# A Nanobody Interface with a Calcium-Binding Protein from Nostocales

The starting design was a 115-residue nanobody whose three binding loops lay across the strands, and the adjoining loops and helix, of a calcium-binding protein from Nostocales. All structures were modelled, and the effect of each replacement on binding was likewise computed rather than measured.

Target sequence (possibly one domain of the protein): MGWYYYLDDRLHFPFQAKWISRKRPEGRDVEVIEMSPEDDCLHDMFVEVRYQEGTVDDIFSARLSEINPIDVNEETAEAVADWHYWVAQGYEF

Starting design: QLQLVESGGGLVQAGGSMRLSCAASRNVRHMQMGWHRQAPGKQRELVAKISSRYTSYADSVKGRFTISRDNTKNTVYLQMNSLKVEDTAVYYCAAFDPSDEEQYWGQGTQVTVSS

Predicted starting complex, target first:
Amino acid sequence: MGWYYYLDDRLHFPFQAKWISRKRPEGRDVEVIEMSPEDDCLHDMFVEVRYQEGTVDDIFSARLSEINPIDVNEETAEAVADWHYWVAQGYEF
Amino acid sequence: QLQLVESGGGLVQAGGSMRLSCAASRNVRHMQMGWHRQAPGKQRELVAKISSRYTSYADSVKGRFTISRDNTKNTVYLQMNSLKVEDTAVYYCAAFDPSDEEQYWGQGTQVTVSS
């Protein structure tokens, strides 16, 4: 219930990040633009990310647990870390 | 596993309109959804894609086709207007889950545009 509003309030968009997936552990450089719509975050937290490389310019929803911020302010870093900690504990919301 | 089932294809006259639907077997709201098409003897090509709220289109269909989604029905649509004979193809629904980088495909639906 409160996680979406907490993250939306604390994350300072836009910010640079690595998007890390199991198939690409080195990650991709992305810009995190905004929270995904609340209705898309009922069971997990998603953010809209922009990936640009060469002629590729794509925007998609990525799990916040797979987003590692780069050179962000303290409030953004803390909010992402809080979510990562929550997920790492195996909690459900 | 995700199953995608297209419907709405068929025969239409040039200049006409047609709406394709793609029903997903489970929640897809976090996935990037799309439509691709393959004409006989050609490679499959992207037609349109939609994430949560961002869309993009192939140049050949801009202004004529509109992709949309209804996440409460796990359904994606392609509204095709001002159809041309060159739009004749098998149209495939596609879903991409960015978390595991898996691509899913439907079985396809034939669209035939007659002059």

Residues are numbered sequentially along each chain, not by an antibody scheme. In CDR1, binder R29 met target D39 and D40, H30 rested on target F46, and Q32 hydrogen-bonded to target D58. In CDR2, K49 and R53 formed salt bridges with target D58 and E34, respectively, while Y54 lay against target E48 and I59. In CDR3, P98 touched target W19 and F60, and the following residues reached target S21, K23 and R63.

## Charged contacts at target K23, D58 and E34

Round 1 replaced D with Q at position 100 and E with A at position 102, and its predicted effect was affinity-neutral. Q100 hydrogen-bonded to target K23, as the backbone of D100 had, whereas A102 gave up a salt bridge to that lysine. The bridge therefore appeared dispensable in this setting. The starting design was retained.

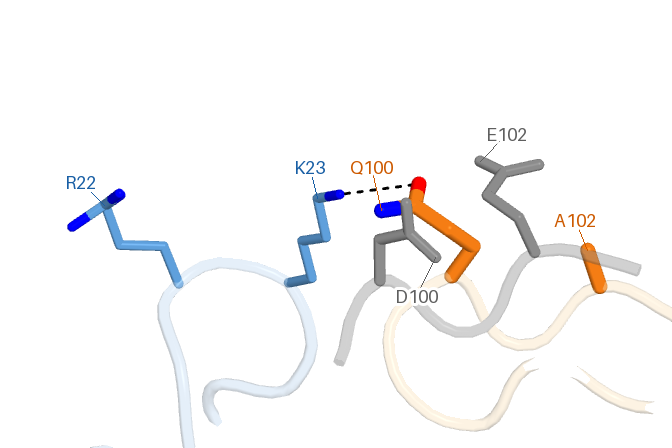
D to Q at position 100 and E to A at position 102, with old side chains gray, new ones orange, and target R22 and K23 blue. In every panel, a dashed line is a polar contact in that particular model; a bond that most other predictions lack is treated as absent in the text.

Round 2 combined H to R at position 30, K to R at position 49 and E to M at position 101, which our model estimated diminished binding. The original residues had engaged target F46, D58 and the stretch from W19 to K23, respectively. The variant could not be placed reliably, and no single replacement could be blamed.

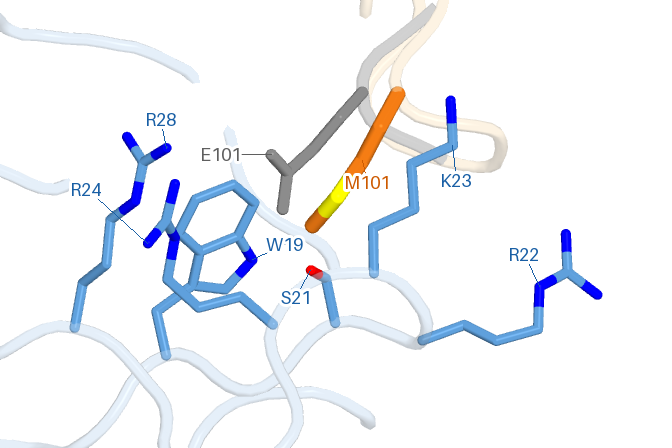
E to M at position 101, laid onto the earlier design's pose, with target W19, S21, R22, K23, R24 and R28.

Given K to Y at position 49 in round 3, predicted binding dropped sharply. No dependable pose emerged, but a neutral ring cannot reproduce lysine's salt bridge with target D58, a plausible cause of the loss.

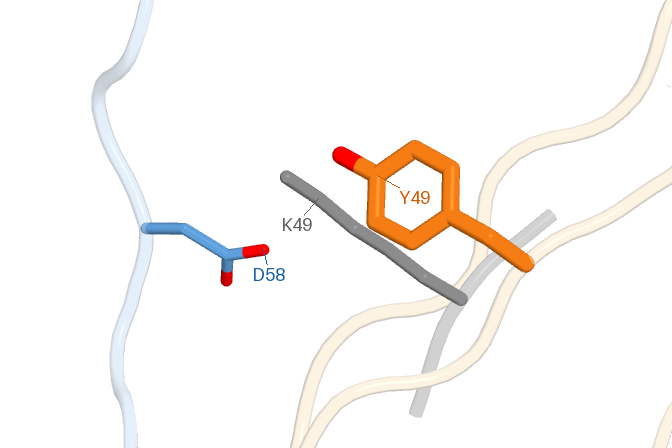
K to Y at position 49, with target D58.

In round 4, R to W at position 53 was predicted to be strongly affinity-reducing. Arginine had lain against target P37 and paired with target E34. The new arrangement was uncertain, though a bulky, uncharged indole presumably made a poor partner for that glutamate.

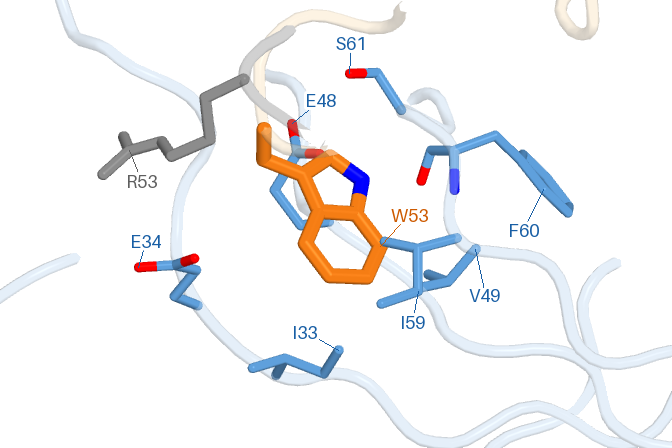
R to W at position 53, laid onto the earlier design's pose, with target residues including E34, E48 and I59.

## The aromatic patch and neighbouring D58

For round 5, our model estimated that P to L at position 98 with S to K at position 99 diminished binding. Proline had contacted target W19 and F60, and serine had hydrogen-bonded to target R63. Leucine may have crowded the rings, or lysine repelled the arginine, but there was no trustworthy structure to decide between them.

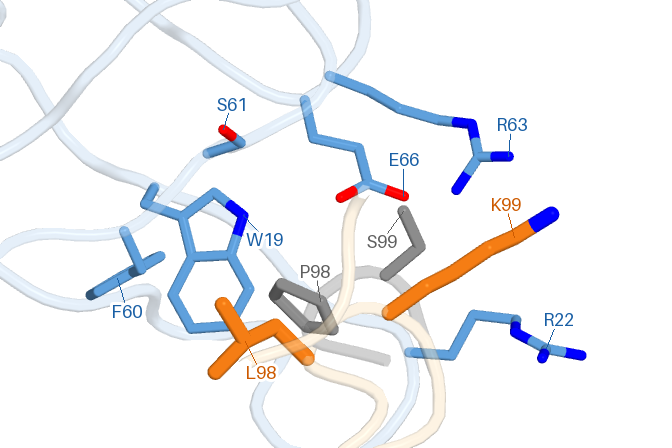
P to L at position 98 and S to K at position 99, with target residues including W19, F60 and R63.

With K to F at position 49 in round 6, computed binding fell steeply. The binder's placement was again unresolved. Phenylalanine, like tyrosine, removed the charge facing target D58, suggesting that an aromatic ring was unsuitable here with or without a hydroxyl.

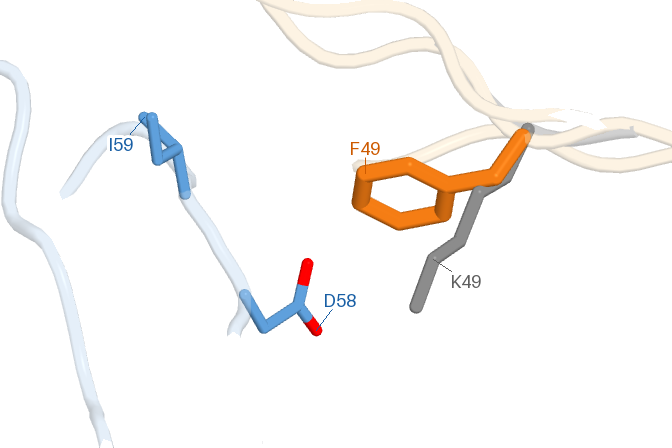
K to F at position 49, laid onto the earlier design's pose, with target D58 and I59.

Round 7 brought together M to Y at position 31, Q to R at position 32 and P to A at position 98. The set was predicted to be affinity-enhancing and became the best design so far. R32 turned a hydrogen bond with target D58 into a salt bridge and also leaned on target F60. A98 only grazed the surface around target W19, and position 31 made no lasting contact before or after. The new charge pair was a plausible contributor, although its effect was not isolated.

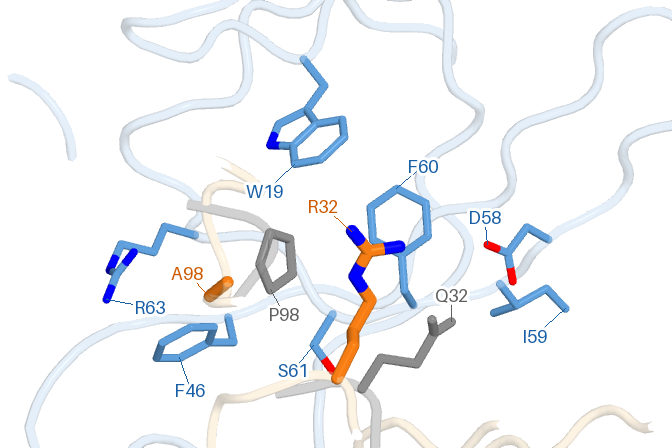
P to A at position 98 and Q to R at position 32, with target residues including W19, D58 and F60.

## CDR3, the target's basic loop and surrounding positions

Our model estimated that round 8, S to E at position 99 with E to F at position 101, weakened binding relative to the round 7 design. Serine had hydrogen-bonded to target R63 and E66, whereas glutamate brought a like charge close to E66. F101 left target S21, R22 and K23 for target R28 and Y51, and the pose shifted. Both repulsion and lost polar contacts may have mattered.

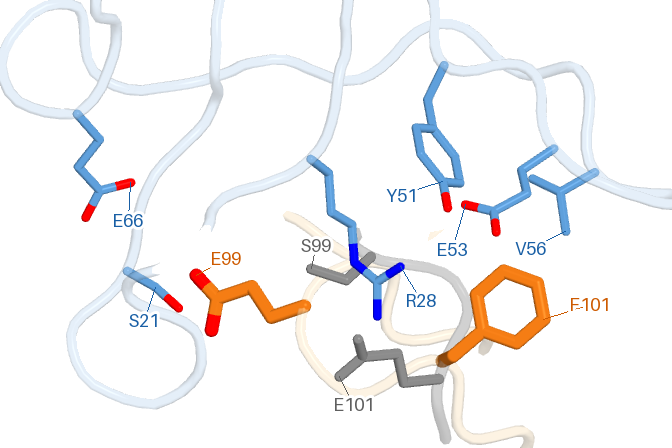
S to E at position 99 and E to F at position 101, with the old binder laid onto the new pose near target S21, R28, Y51 and E66.

Given Y to M at position 31 in round 9, predicted binding rose, and this variant became the best design so far. Neither residue held a steady contact with the target, so the effect was probably indirect; elsewhere, binder F96 settled against target W19 and F60. Restoring methionine also implied that the gain in round 7 came from R32, A98 or both.

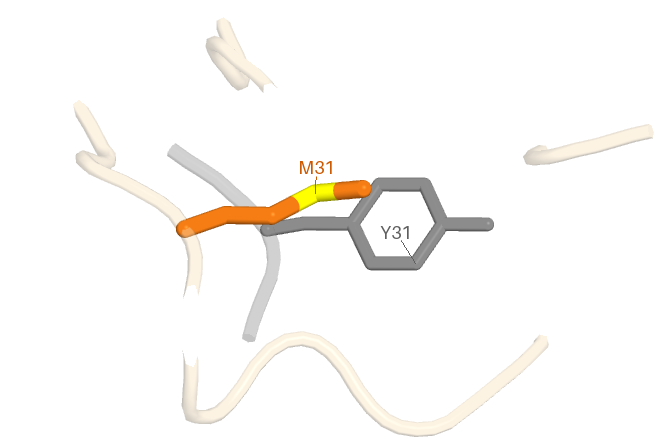
Y to M at position 31, with no target residue near enough to be drawn.

In round 10, D to T at position 100 was computed to be strongly affinity-reducing. Aspartate by now formed a salt bridge with target R22, while threonine offered only a backbone hydrogen bond to target K23. That bridge had been absent from the starting design, which may explain why glutamine was tolerated in round 1.

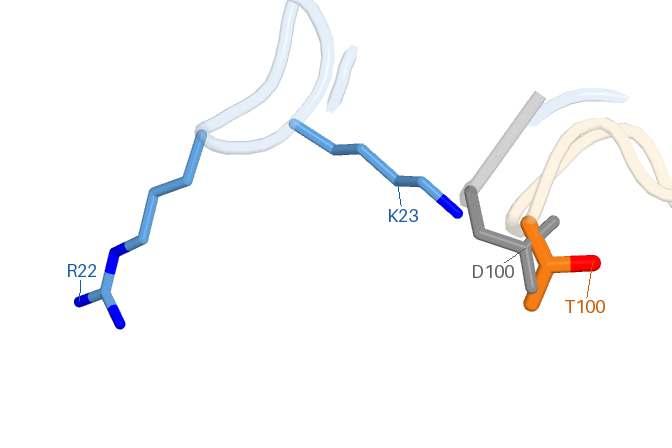
D to T at position 100, with target R22 and K23.

Round 11 paired R to G at position 53 with D to E at position 100, and our model estimated greatly diminished binding. E100 preserved the bridge to target R22, but glycine abandoned the one to target E34, and binder F96 lost its hold on target W19 and F60. Together with round 4, this cast suspicion on the loss of R53 without clearing the longer acid.

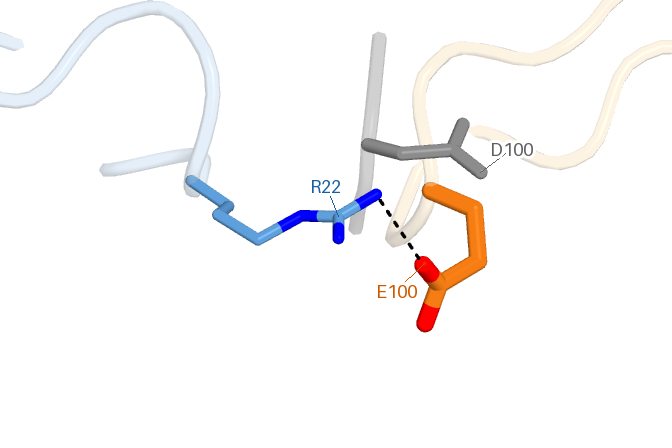
D to E at position 100, with target R22.

With S to D at position 56 and F to W at position 96 in round 12, predicted binding rose, and both were carried forward in the best design so far. Position 56 had no stable target contact in either form. W96 covered target W19 and F60 as phenylalanine had, and binder D97 gained a salt bridge with target R63. The broader indole may have fitted this patch better, although a contribution from D56 could not be excluded.

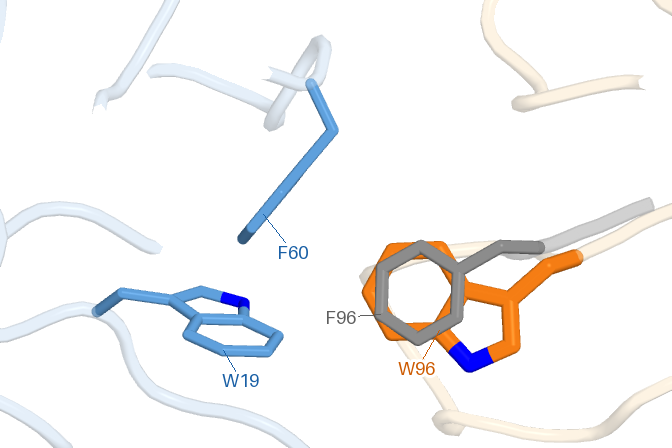
F to W at position 96, with target W19 and F60.

Round 13, R to Y at position 32 with S to T at position 99, was predicted to be strongly affinity-reducing. Arginine had paired with target D58, and serine had hydrogen-bonded to target R22, R63 and E66. Without a credible pose, the lost charge and threonine's added methyl group both remained possible causes.

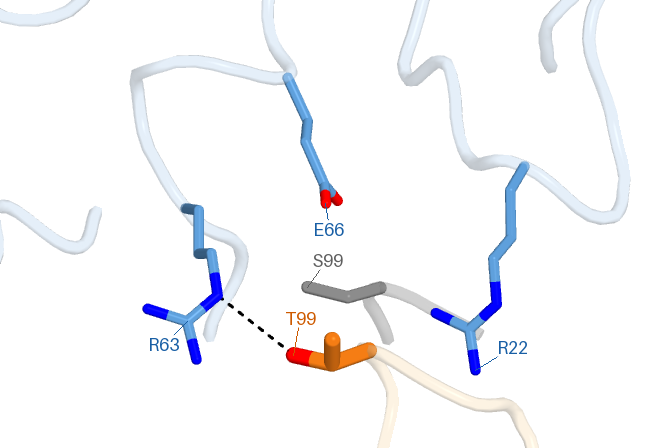
S to T at position 99, with target R22, R63 and E66.

In round 14, our model estimated that Y to N at position 54 with E to W at position 101 greatly weakened binding. N54 hydrogen-bonded to target D58 in place of tyrosine's contacts with target E34, E48 and I59. W101 lay against target R24 and R28, but lacked glutamate's salt bridge to R28 and hydrogen bond to target S21. The binder shifted and its K49 parted from target D58, suggesting a disturbance well beyond the replaced residues.

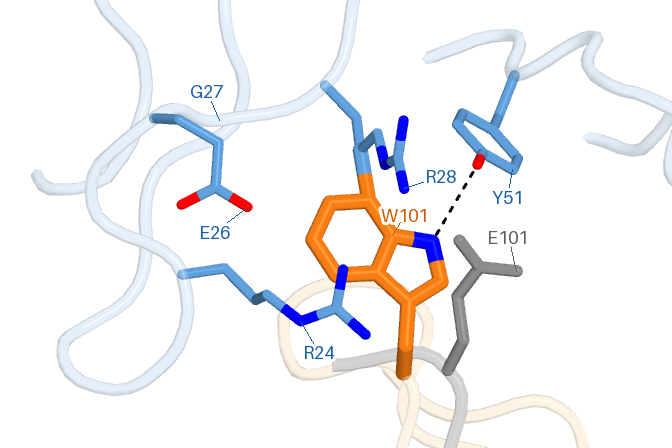
E to W at position 101, with the old binder laid onto the new pose near target R24, R28 and Y51.

## CDR1 and CDR2 against the target's strands

Given H to S at position 30 and S to T at position 52 in round 15, computed binding dropped sharply. Local contacts did not explain this: S30 still touched target F46, and T52 engaged target P37, D40 and E48 more closely than serine had. The cost may have arisen elsewhere, since binder S51 separated from target F60 and S61, and binder D97 lost its bridge to target R63.

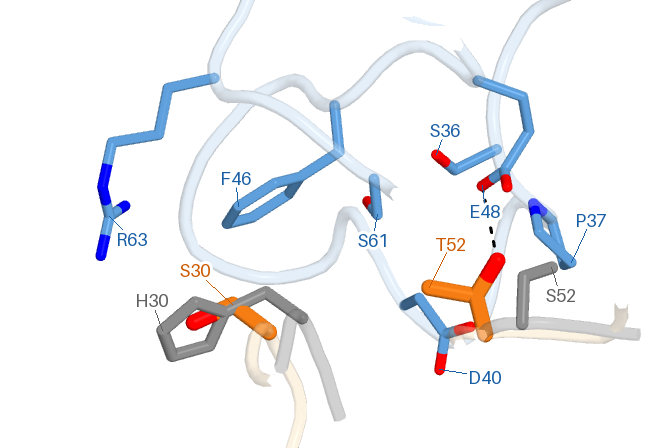
H to S at position 30 and S to T at position 52, with target residues including P37, D40, F46 and E48.

In round 16, S to M at position 51 was predicted to be affinity-reducing. Methionine lay against target F60 and S61 but lost serine's hydrogen bond to the S61 backbone. A small hydroxyl apparently suited this strand better than added nonpolar bulk.

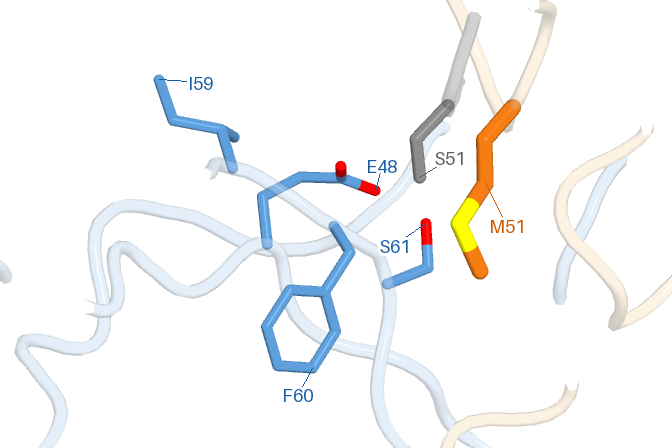
S to M at position 51, with target E48, I59, F60 and S61.

Round 17 combined H to M at position 30, S to F at position 51 and S to Y at position 99, which our model estimated greatly diminished binding. M30 reached target D40 as well as F46, F51 spread over target I59 to S61, and Y99 added contact with target W19 and A62. However, the serines' hydrogen bonds to the backbones of target S61 and R22 disappeared, and binder W96 left target W19. The larger residues seemed to displace more useful interactions than they added.

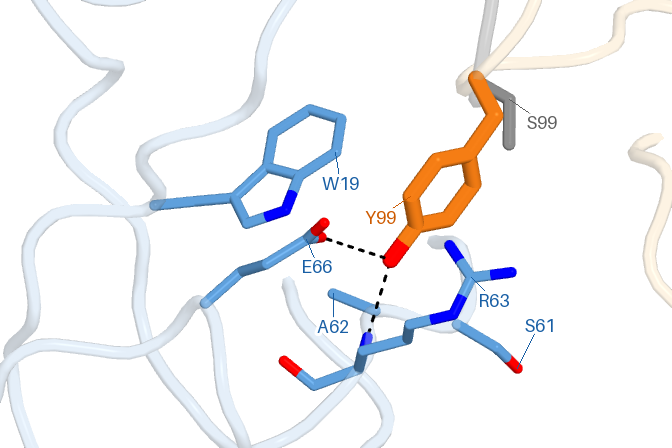
S to Y at position 99, with the old binder laid onto the new pose near target W19, S61, A62, R63 and E66.

## The surface around target W19 and F60

Round 18 introduced R to H at position 29, W to Y at position 96 and A to L at position 98, and predicted binding fell steeply. H29 merely brushed target D40 and lost arginine's hydrogen bond to the backbone of target D39. Y96 kept target F60 but traded W19 for V56, while the backbone hydrogen bond from position 98 moved from target W19 to R28. Leucine may have been too large, though the three effects could not be separated.

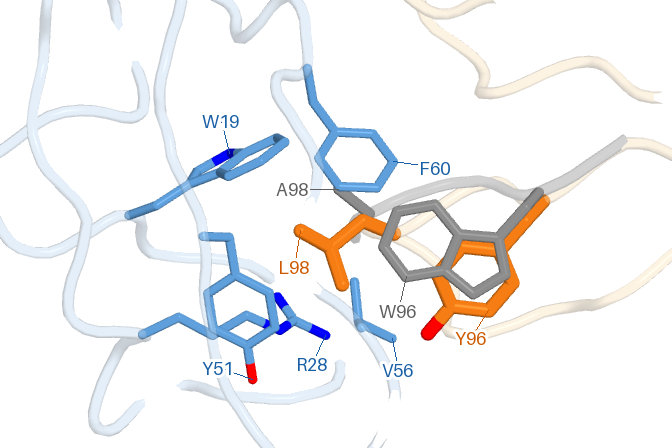
A to L at position 98 and W to Y at position 96, with the old binder laid onto the new pose near target W19, R28, Y51, V56 and F60.

In round 19, A to K at position 98 was computed to be strongly affinity-reducing. Alanine had nestled among target W19, F60 and A62. The variant yielded no reliable pose, but a long, charged side chain was probably ill suited to this largely nonpolar site.

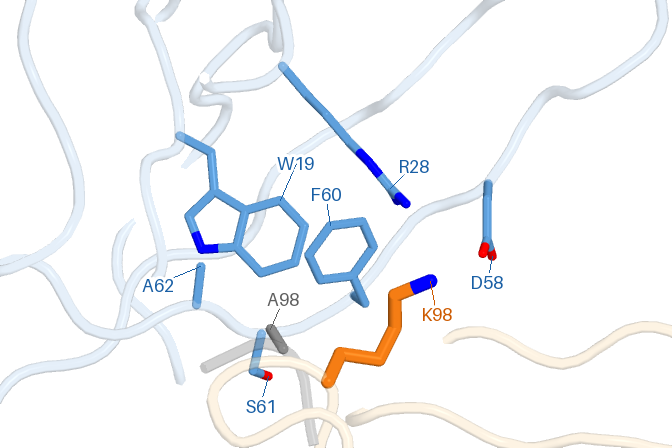
A to K at position 98, with target residues including W19, F60 and A62.

## The interface as a whole

The round 12 variant ranked highest, with predicted binding far better than that of the starting design. It carried Q to R at position 32, S to D at position 56, F to W at position 96 and P to A at position 98, and its interface was modelled with confidence.

Final design: QLQLVESGGGLVQAGGSMRLSCAASRNVRHMRMGWHRQAPGKQRELVAKISSRYTDYADSVKGRFTISRDNTKNTVYLQMNSLKVEDTAVYYCAAWDASDEEQYWGQGTQVTVSS

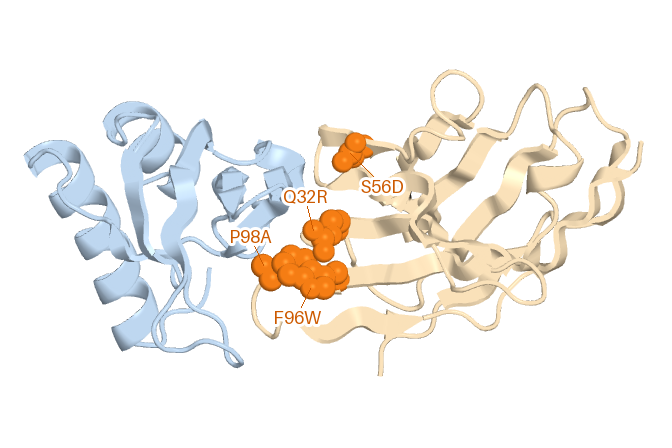
The whole final complex, with the target pale blue, the binder pale orange, and side chains that differ from the start shown as orange spheres.

The predictions favored a binder that matched charges on both sides of the target's aromatic patch. On the acidic side, this meant R32 and K49 facing target D58, and R53 facing target E34. On the basic side, it meant D97, D100 and E101 facing target R63, R22 and R28, respectively. Single replacements gave the clearest support for K49, R53 and D100.

At target W19 and F60, the predictions favored a broad aromatic residue at binder position 96 and a small one at 98. Serines at 51 and 99 supplied hydrogen bonds to the target backbone, and methionine was preferred to tyrosine at 31. Binder R29, H30 and Y54 completed the interface, although each was changed only alongside other residues. The changes to avoid, by these predictions, were aromatic rings in place of the basic residues, removal of an acid engaged in a salt bridge at 100 or 101, and added bulk at 51, 98 or 99, even where the larger side chain touched more of the target.